# Mutating a minibinder against a Nitrospirota ferredoxin subunit

The target is the non-heme iron oxygenase ferredoxin subunit from Nitrospirota.

Target sequence: MEKQFRSVAQLSDLPPGTCLSIELPEAGIALFNVKGEVFALDNTCPHAGGPLGEGCLTGDLVACPWHGWKFNVRTGACLKNPSPSWQVTRYETRVVNGEVQVLLPISQSSSTTKSLGNEGVGAAHETA

Starting binder sequence: GYERIRVYDRDGTYYYRRFRAEDLNLDLFRRNRYLIKDPDGVYYRLIRDFYGRYFLRRVRLLQ

Predicted structure:
């Protein structure tokens, strides 16, 4: 599978100790800055799907904003359950000319996005 | 037919919306890589949680 680095954020938008969610057609990415070093995980918490880049970063651990599950941003390992089935995908990162870059698969195709017509959805907002 | 799917906002609040089942390719959604764009131009990421349940999370794509 071919991969290439893709610029996804300015480093100035990711101060040390902060998180940022980046949504691309092919993947949701959570970025983290730990004392000037940038890490990237998949943005989807494996517990219930919360966006990790909207979480709270303390040291090397991000707490998911939905249920507080914690993950090591360097490795993707789940603190509560370290087995590989709970590990979040980690992406390789670099900073070039003030830009945060993430190593992602080259093939960004329209097949990763399905556009629905009016026949494909019900009303835009329904309550239970 | 239609399936009622839970739709989450970024803060974890949610509502339900109906989607035509044949437009949801569940085999492809196992990887949490697929987006759905509705007729109003709103994007959703289809997510399958650890327990095998699926839902949509509303997302804003990088411009």
């Amino acid at each position: 599978m071919e991969k290439q680095f893709r610029s996804v954020a300015q480093l100035s938008d990711l101060p040390p100790g902060t998180c940022l969610s980046i949504e691309l057609p092919e993947a949701g990415i959570a970025l983290f800055n730990v004392k000037g070093e940038v890490f990237a995980l998949d943005n989807t918490c494996p517990h219930a799907g919360g966006p990790l880049g909207e979480g709270c970063l303390t040291g090397d651990l991000v707490a998911c904003p939905w249920h507080g599950w914690k993950f090591n941003v360097r490795t993707g390992a789940c603190l509560k359950n370290p087995s590989p089935s709970w590990q979040v995908t980690r992406y390789e990162t670099r900073v070039v000319n003030g830009e945060v870059q993430v190593l992602l698969p080259i093939s960004q195709s329209s097949s990763t996005t399905k556009s629905l017509g009016n026949e494909g959805v019900g009303a835009a907002h329904e309550t239970a | 037919g239609y399936e009622r799917i839970r739709v989450y906002d970024r803060d974890g609040t949610y509502y339900y919306r109906r989607f035509r089942a044949e437009d949801l390719n569940l085999d492809l959604f196992r990887r949490n890589r697929y987006l759905i764009k509705d007729p109003d131009g709103v994007y959703y990421r289809l997510i399958r949680d650890f327990y095998g349940r699926y839902f949509l999370r509303r997302v804003r794509l990088l411009q």

Every structure and binding outcome here is a computed prediction, and none has been measured.

## R10P

R10P, in a binder loop, improves predicted binding. The arginine forms a salt bridge with target E54 and a backbone hydrogen bond to target W66, and proline keeps only the latter. The salt bridge looks dispensable, and proline may help by stiffening the loop. This variant becomes the parent sequence.

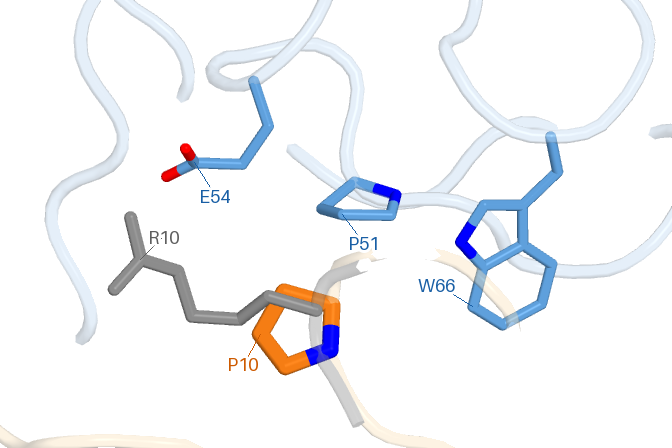
R10P, with the old side chain in gray, the new one in orange, and target P51, E54 and W66 in blue. Here and below, any dashes link polar atoms that lie close in one sampled model; the text goes by what most predictions agree on, which may be fewer bonds.

## L28R and F55I

Together, L28R and F55I are expected to help. Binder loop position 28 has no lasting target contact with either side chain. On strand 5, F55 rests against target A48 and W66, which the smaller isoleucine only grazes. Meanwhile, binder D49 meets target A48, and binder F50 gains packing and a backbone hydrogen bond with target H47. Less bulk may let that region settle, but neither mutation can be credited alone. Both are carried forward.

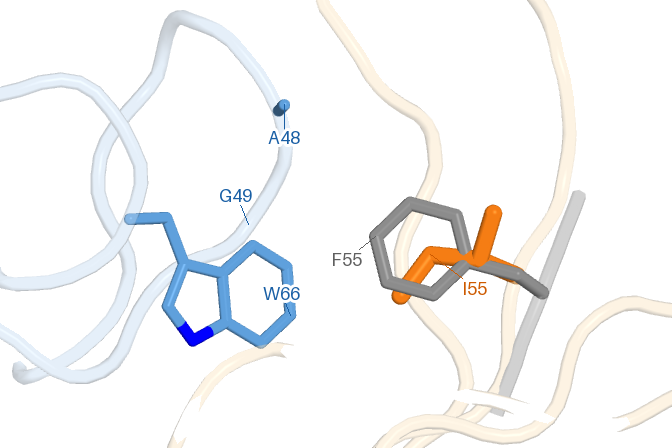
F55I beside target A48, G49 and W66.

## R18D and D27R

With R18D and D27R, predicted binding is essentially unchanged. On strand 2, binder position 18 trades a salt bridge with target E126 for a backbone hydrogen bond with target G122. Binder D23 loses its salt bridge to target K114, and loop position 27 stays off the interface. The gains and losses may cancel, and the parent sequence stays.

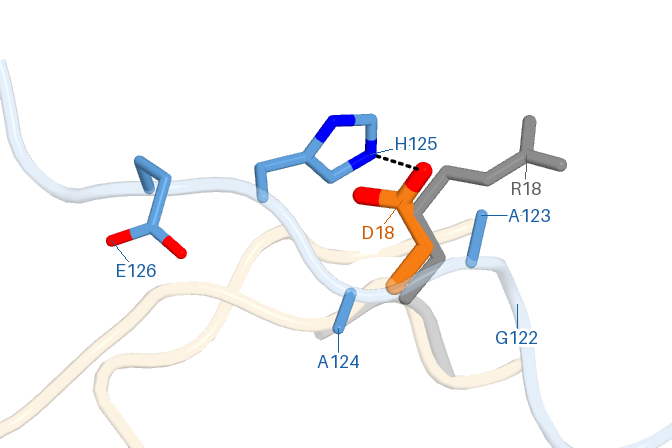
R18D alongside target G122 through E126.

## D49L

D49L, on strand 4, leaves predicted affinity about the same and is not kept. Either side chain lies against target A48, so the charge seems unnecessary there. Next door, binder F50 loses target H47 but picks up target S85.

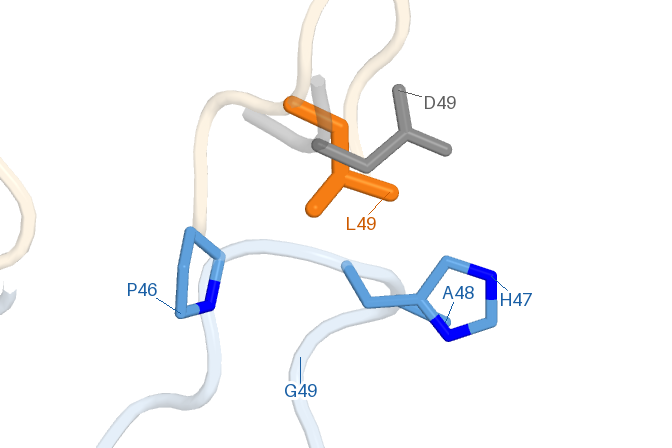
D49L with target P46, H47, A48 and G49.

## F29Y

The loop mutation F29Y makes no appreciable difference to predicted binding. Neither ring consistently reaches the target, so the added hydroxyl has no obvious partner there. The parent sequence is retained.

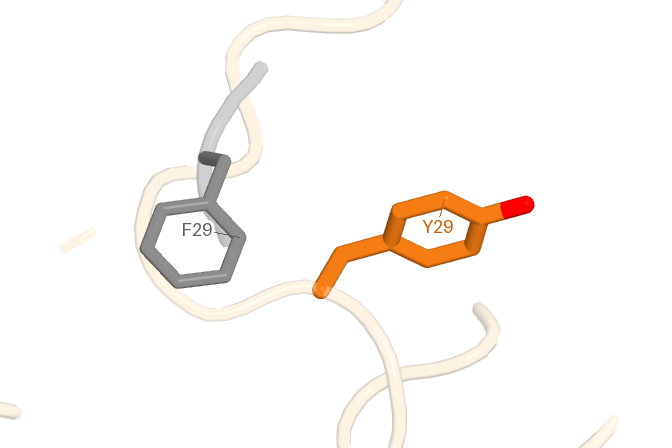
F29Y, with the old binder overlaid on the new pose and no target residue near enough to draw.

## P10W, D23Y, L35F and I36Q

Combining P10W, D23Y, L35F and I36Q sharply reduces predicted binding, and the variant is dropped. In the parent sequence, P10 hydrogen-bonds to target W66 and D23 pairs with target K114. On strand 3, binder L35 fits against target P25 and T113, and binder I36 against target L116. Larger rings could crowd these sites, and glutamine is a poor match for leucine. However, the modelled complex is too uncertain to show new contacts or single out a cause.

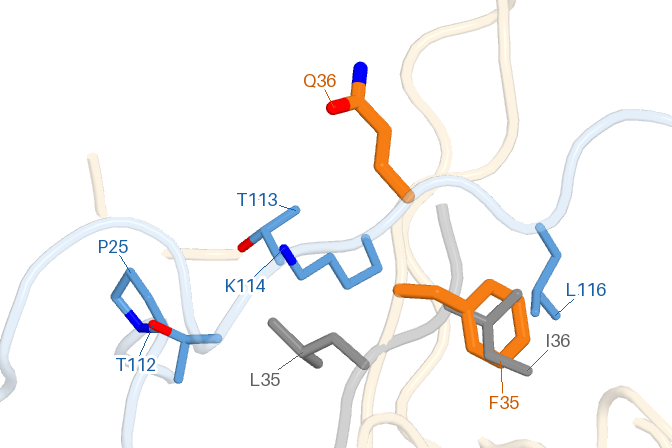
L35F and I36Q with target P25, T112, T113, K114 and L116.

## N25E

Predicted binding is effectively unchanged by N25E. This binder loop position holds no stable target contact before or after, which may explain why the added charge matters little. The mutation is not adopted.

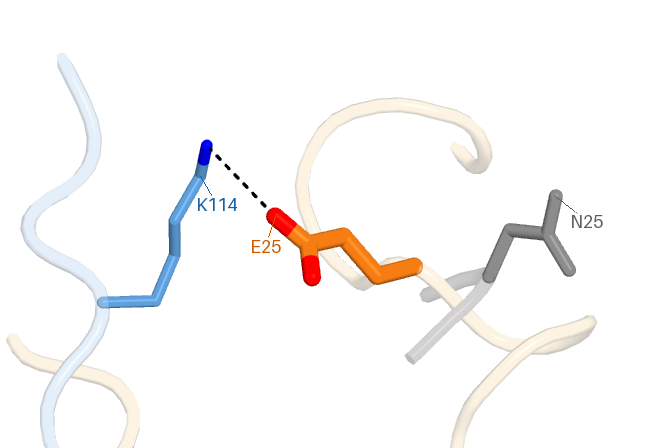
N25E near target K114.

## G12W and L62I

G12W with L62I is expected to hurt, so both are set aside. On strand 2, tryptophan turns a glancing contact with target W66 into packing against W66 and H67. Near the binder's C-terminus, I62 keeps target I22 and L24 but loses V8, perhaps because isoleucine branches closer to the backbone than leucine. Either mutation could be responsible.

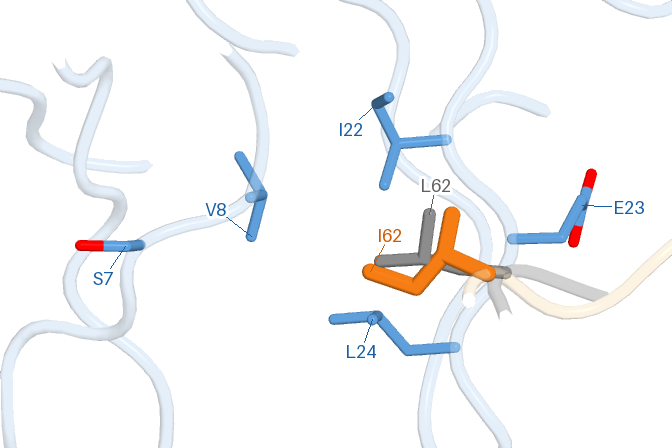
L62I among target S7, V8, I22, E23 and L24.

## E3I, R18D, F29Y and Y34T

The variant carrying E3I, R18D, F29Y and Y34T has higher predicted affinity and becomes the parent sequence. Binder D18 gives up the arginine's salt bridge to target E126 and hydrogen-bonds with target H125 and the G122 backbone. Y34T removes a loop contact with target T112, while binder positions 3 and 29 remain off the interface.

R18D (alongside D27R) and F29Y look neutral in the earlier variants. That points toward E3I, Y34T or a combined effect, but the contacts do not explain the gain.

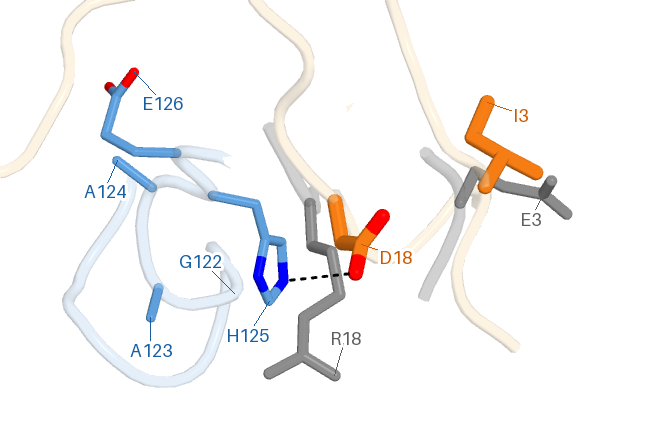
R18D and E3I, with target G122 through E126.

## I47R and L61S

Predicted binding is reduced by I47R plus L61S, and neither is kept. On strand 4, arginine retains target T44 and adds a salt bridge to target D42, but loses the isoleucine's contact with target G49. In the binder's tail, L61 covers target E23 and P25, whereas serine hardly reaches E23. Binder contacts with target V121, G122 and A124 also drop away. The lost packing may outweigh the new charge pair.

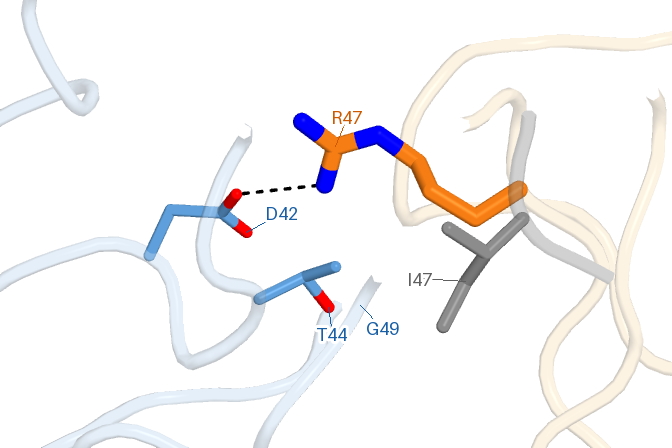
I47R with target D42, T44 and G49.

## V59W

V59W gives much lower predicted affinity and is discarded. The small loop valine touches target E23, while tryptophan spreads across target S21, E23, P51 and E54. Farther away, binder R17 and F19 lose target A124 and V121, respectively. One reading is that the large ring fits only by shifting the binder, so a broader local contact need not help.

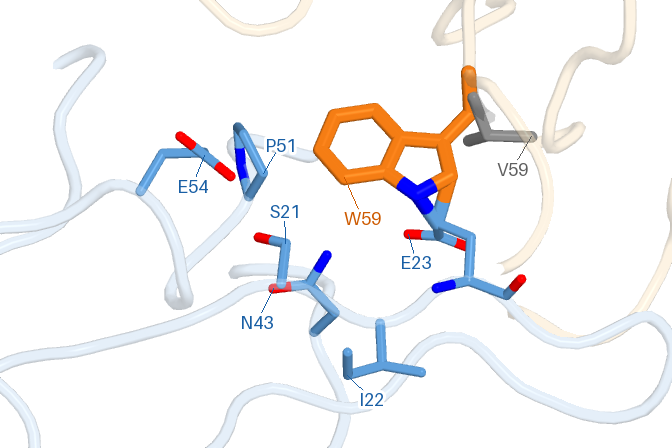
V59W with target S21, I22, E23, N43, P51 and E54.

## R17I and F19E

The strand 2 pair R17I and F19E lowers predicted affinity. Binder R17 lies against target A124, but isoleucine only skims the nearby surface. Binder F19 sits on the hydrophobic target residues L116 and V121, while glutamate keeps L116, loses V121 and hydrogen-bonds to the target G117 backbone. A charge probably suits this patch poorly, though its effect is not isolated. The parent sequence stands.

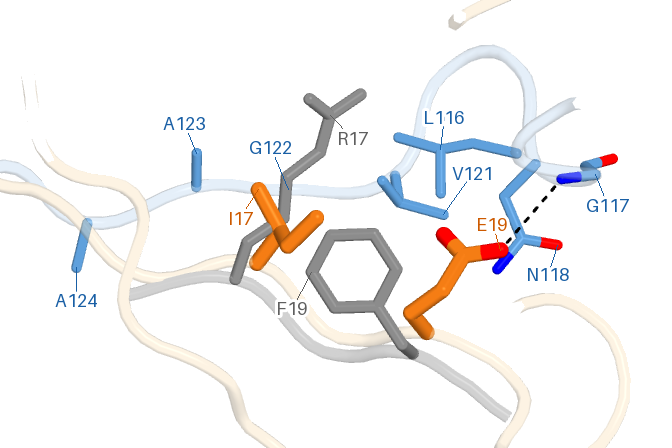
R17I and F19E with target L116 through N118 and V121 through A124.

## R57I

R57I, on strand 5, is expected to hurt badly and is not carried forward. Isoleucine preserves the packing with target P51 and W66. It cannot replace the arginine's salt bridge to target E23 or its hydrogen bonds to target T44 and the G49 backbone. Since this is a lone mutation, it strongly suggests that the polar network around the guanidinium group matters.

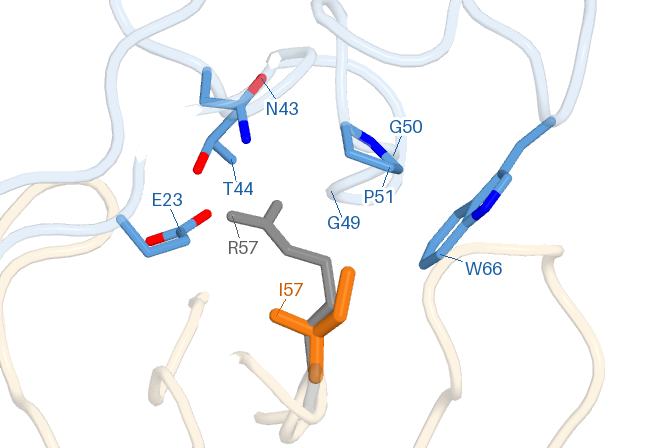
R57I amid target E23, N43, T44, G49, G50, P51 and W66.

## K37F and L61I

With K37F and L61I, predicted binding is reduced. On strand 3, binder K37 makes backbone hydrogen bonds with target K114 and L116. Phenylalanine contacts target S115 but loses the L116 bond. Binder I61 keeps target E23 and P25 and adds L24. Disturbed backbone pairing is a plausible cause, although the mutations are not tested separately. Both are dropped.

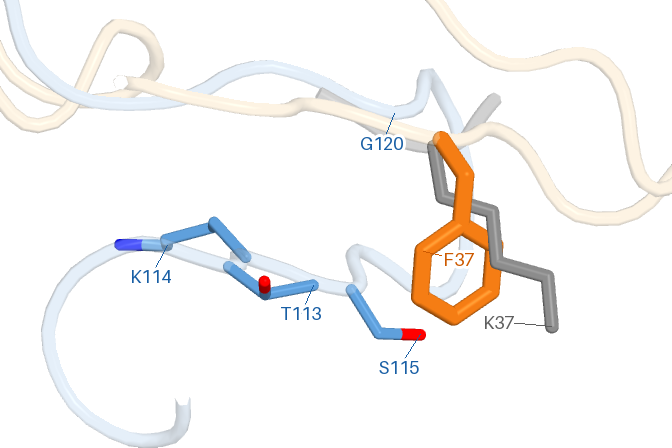
K37F beside target T113, K114, S115 and G120.

## F19Y

F19Y leaves predicted binding roughly unchanged. Tyrosine still meets target L116, though no longer V121, so an aromatic ring against L116 may be enough here. The parent sequence keeps phenylalanine.

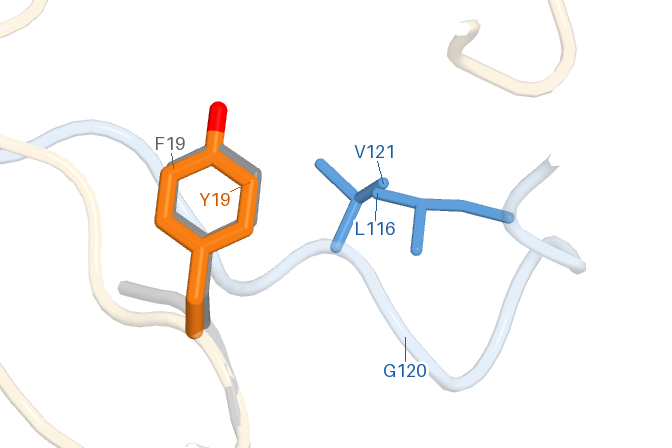
F19Y with target L116, G120 and V121.

## I36W, K37W, P39N and R45A

Introducing I36W, K37W, P39N and R45A makes predicted affinity far lower. In the parent sequence, I36, K37 and P39 hold target K114, L116 and neighbouring residues. Binder R45 forms a salt bridge with target E23 and hydrogen-bonds to the backbone of target L24 and P25. Alanine cannot supply those bonds, and the tryptophans may crowd strand 3. The variant cannot be placed reliably on the target, so these remain guesses, and it is rejected.

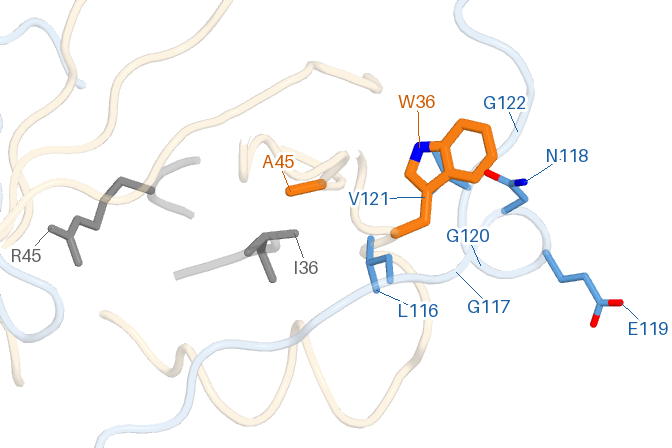
R45A and I36W, with the variant overlaid on the earlier design's pose beside target L116 through G122.

## D18E, R30Y, I47V and R60D

The set D18E, R30Y, I47V and R60D is expected to hurt. Binder E18 keeps the backbone bond to target G122 but loses the hydrogen bond to target H125. The shorter V47 retains target T44 without reaching G49. Binder loop positions 30 and 60 have little or no target contact either way. Small losses of fit may add up, and none of these mutations is kept.

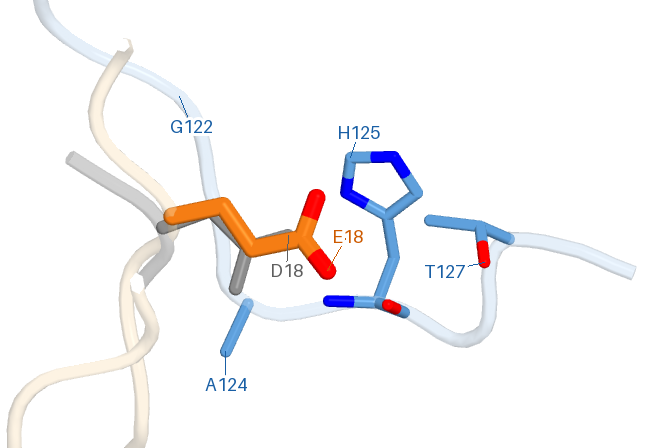
D18E with target G122, A124, H125 and T127.

## D49Y and L62K

D49Y and L62K together reduce predicted binding, leaving the parent sequence in place. Binder Y49 contacts target A48 as aspartate does. Binder K62 keeps target I22, L24 and the backbone bond with E23, but loses V8. The variant containing L62I also loses V8, which suggests that leucine fits this hydrophobic patch best, though each variant carries a second mutation.

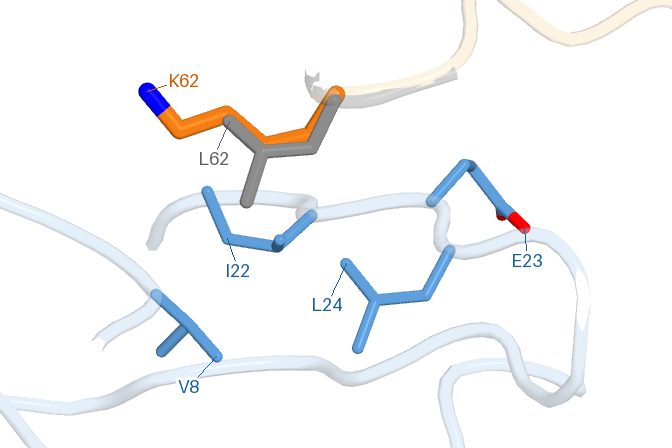
L62K against target V8, I22, E23 and L24.

## L35R

L35R, on strand 3, greatly reduces predicted binding and is not adopted. Arginine retains target P25, T113 and the backbone bond with K114, and even adds hydrogen bonds to target T113 and the T112 backbone. Elsewhere, binder L61 loses target P25 and binder N32 loses target T44. These contacts hardly explain so large a drop, but partly burying a charge in leucine's place may be costly.

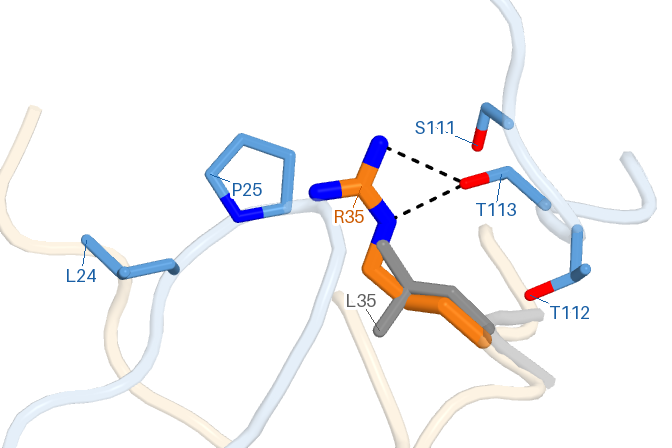
L35R with target L24, P25, S111, T112 and T113.

## The resulting design

The best design carries E3I, R10P, R18D, L28R, F29Y, Y34T and F55I. Its predicted binding is far better than that of the starting binder, and its interface is modelled with confidence.

Final binder sequence: GYIRIRVYDPDGTYYYRDFRAEDLNLDRYRRNRTLIKDPDGVYYRLIRDFYGRYILRRVRLLQ

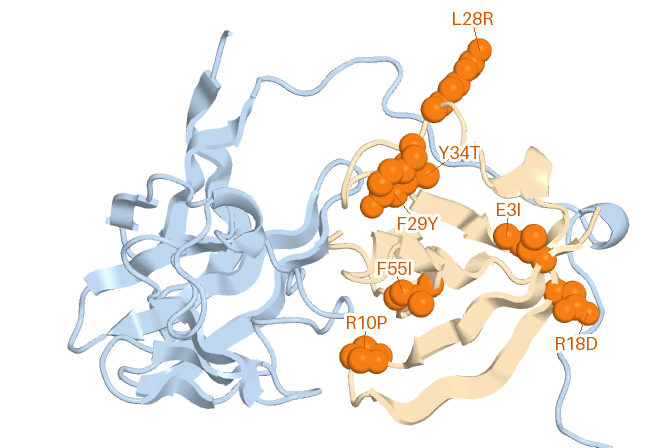
The final complex, with the target in pale blue, the binder in pale orange and side chains that differ from the start as orange spheres.

## What this target wants from a binder

The clearest preferences come from single mutations. The predictions favor arginine at binder position 57 for its polar network with target E23, T44 and G49. They also favor leucine over arginine at 35, compact valine over tryptophan at 59, and proline over arginine at 10.

Combined mutations give weaker support for keeping binder L62 against target V8, I22 and L24, and binder R45 paired with target E23. The same goes for hydrophobic packing by binder I47 and L61. Along the target's K114 to H125 stretch, the favored design uses an aromatic residue at 19, nonpolar I36 and P39, and backbone hydrogen bonds from D18, L35 and K37.

Binder positions 25, 29 and 49 tolerate the single mutations tried. The predictions argue against putting charge on hydrophobic contacts, forcing in large rings or stripping the polar group from position 57, even when the variant gains other contacts.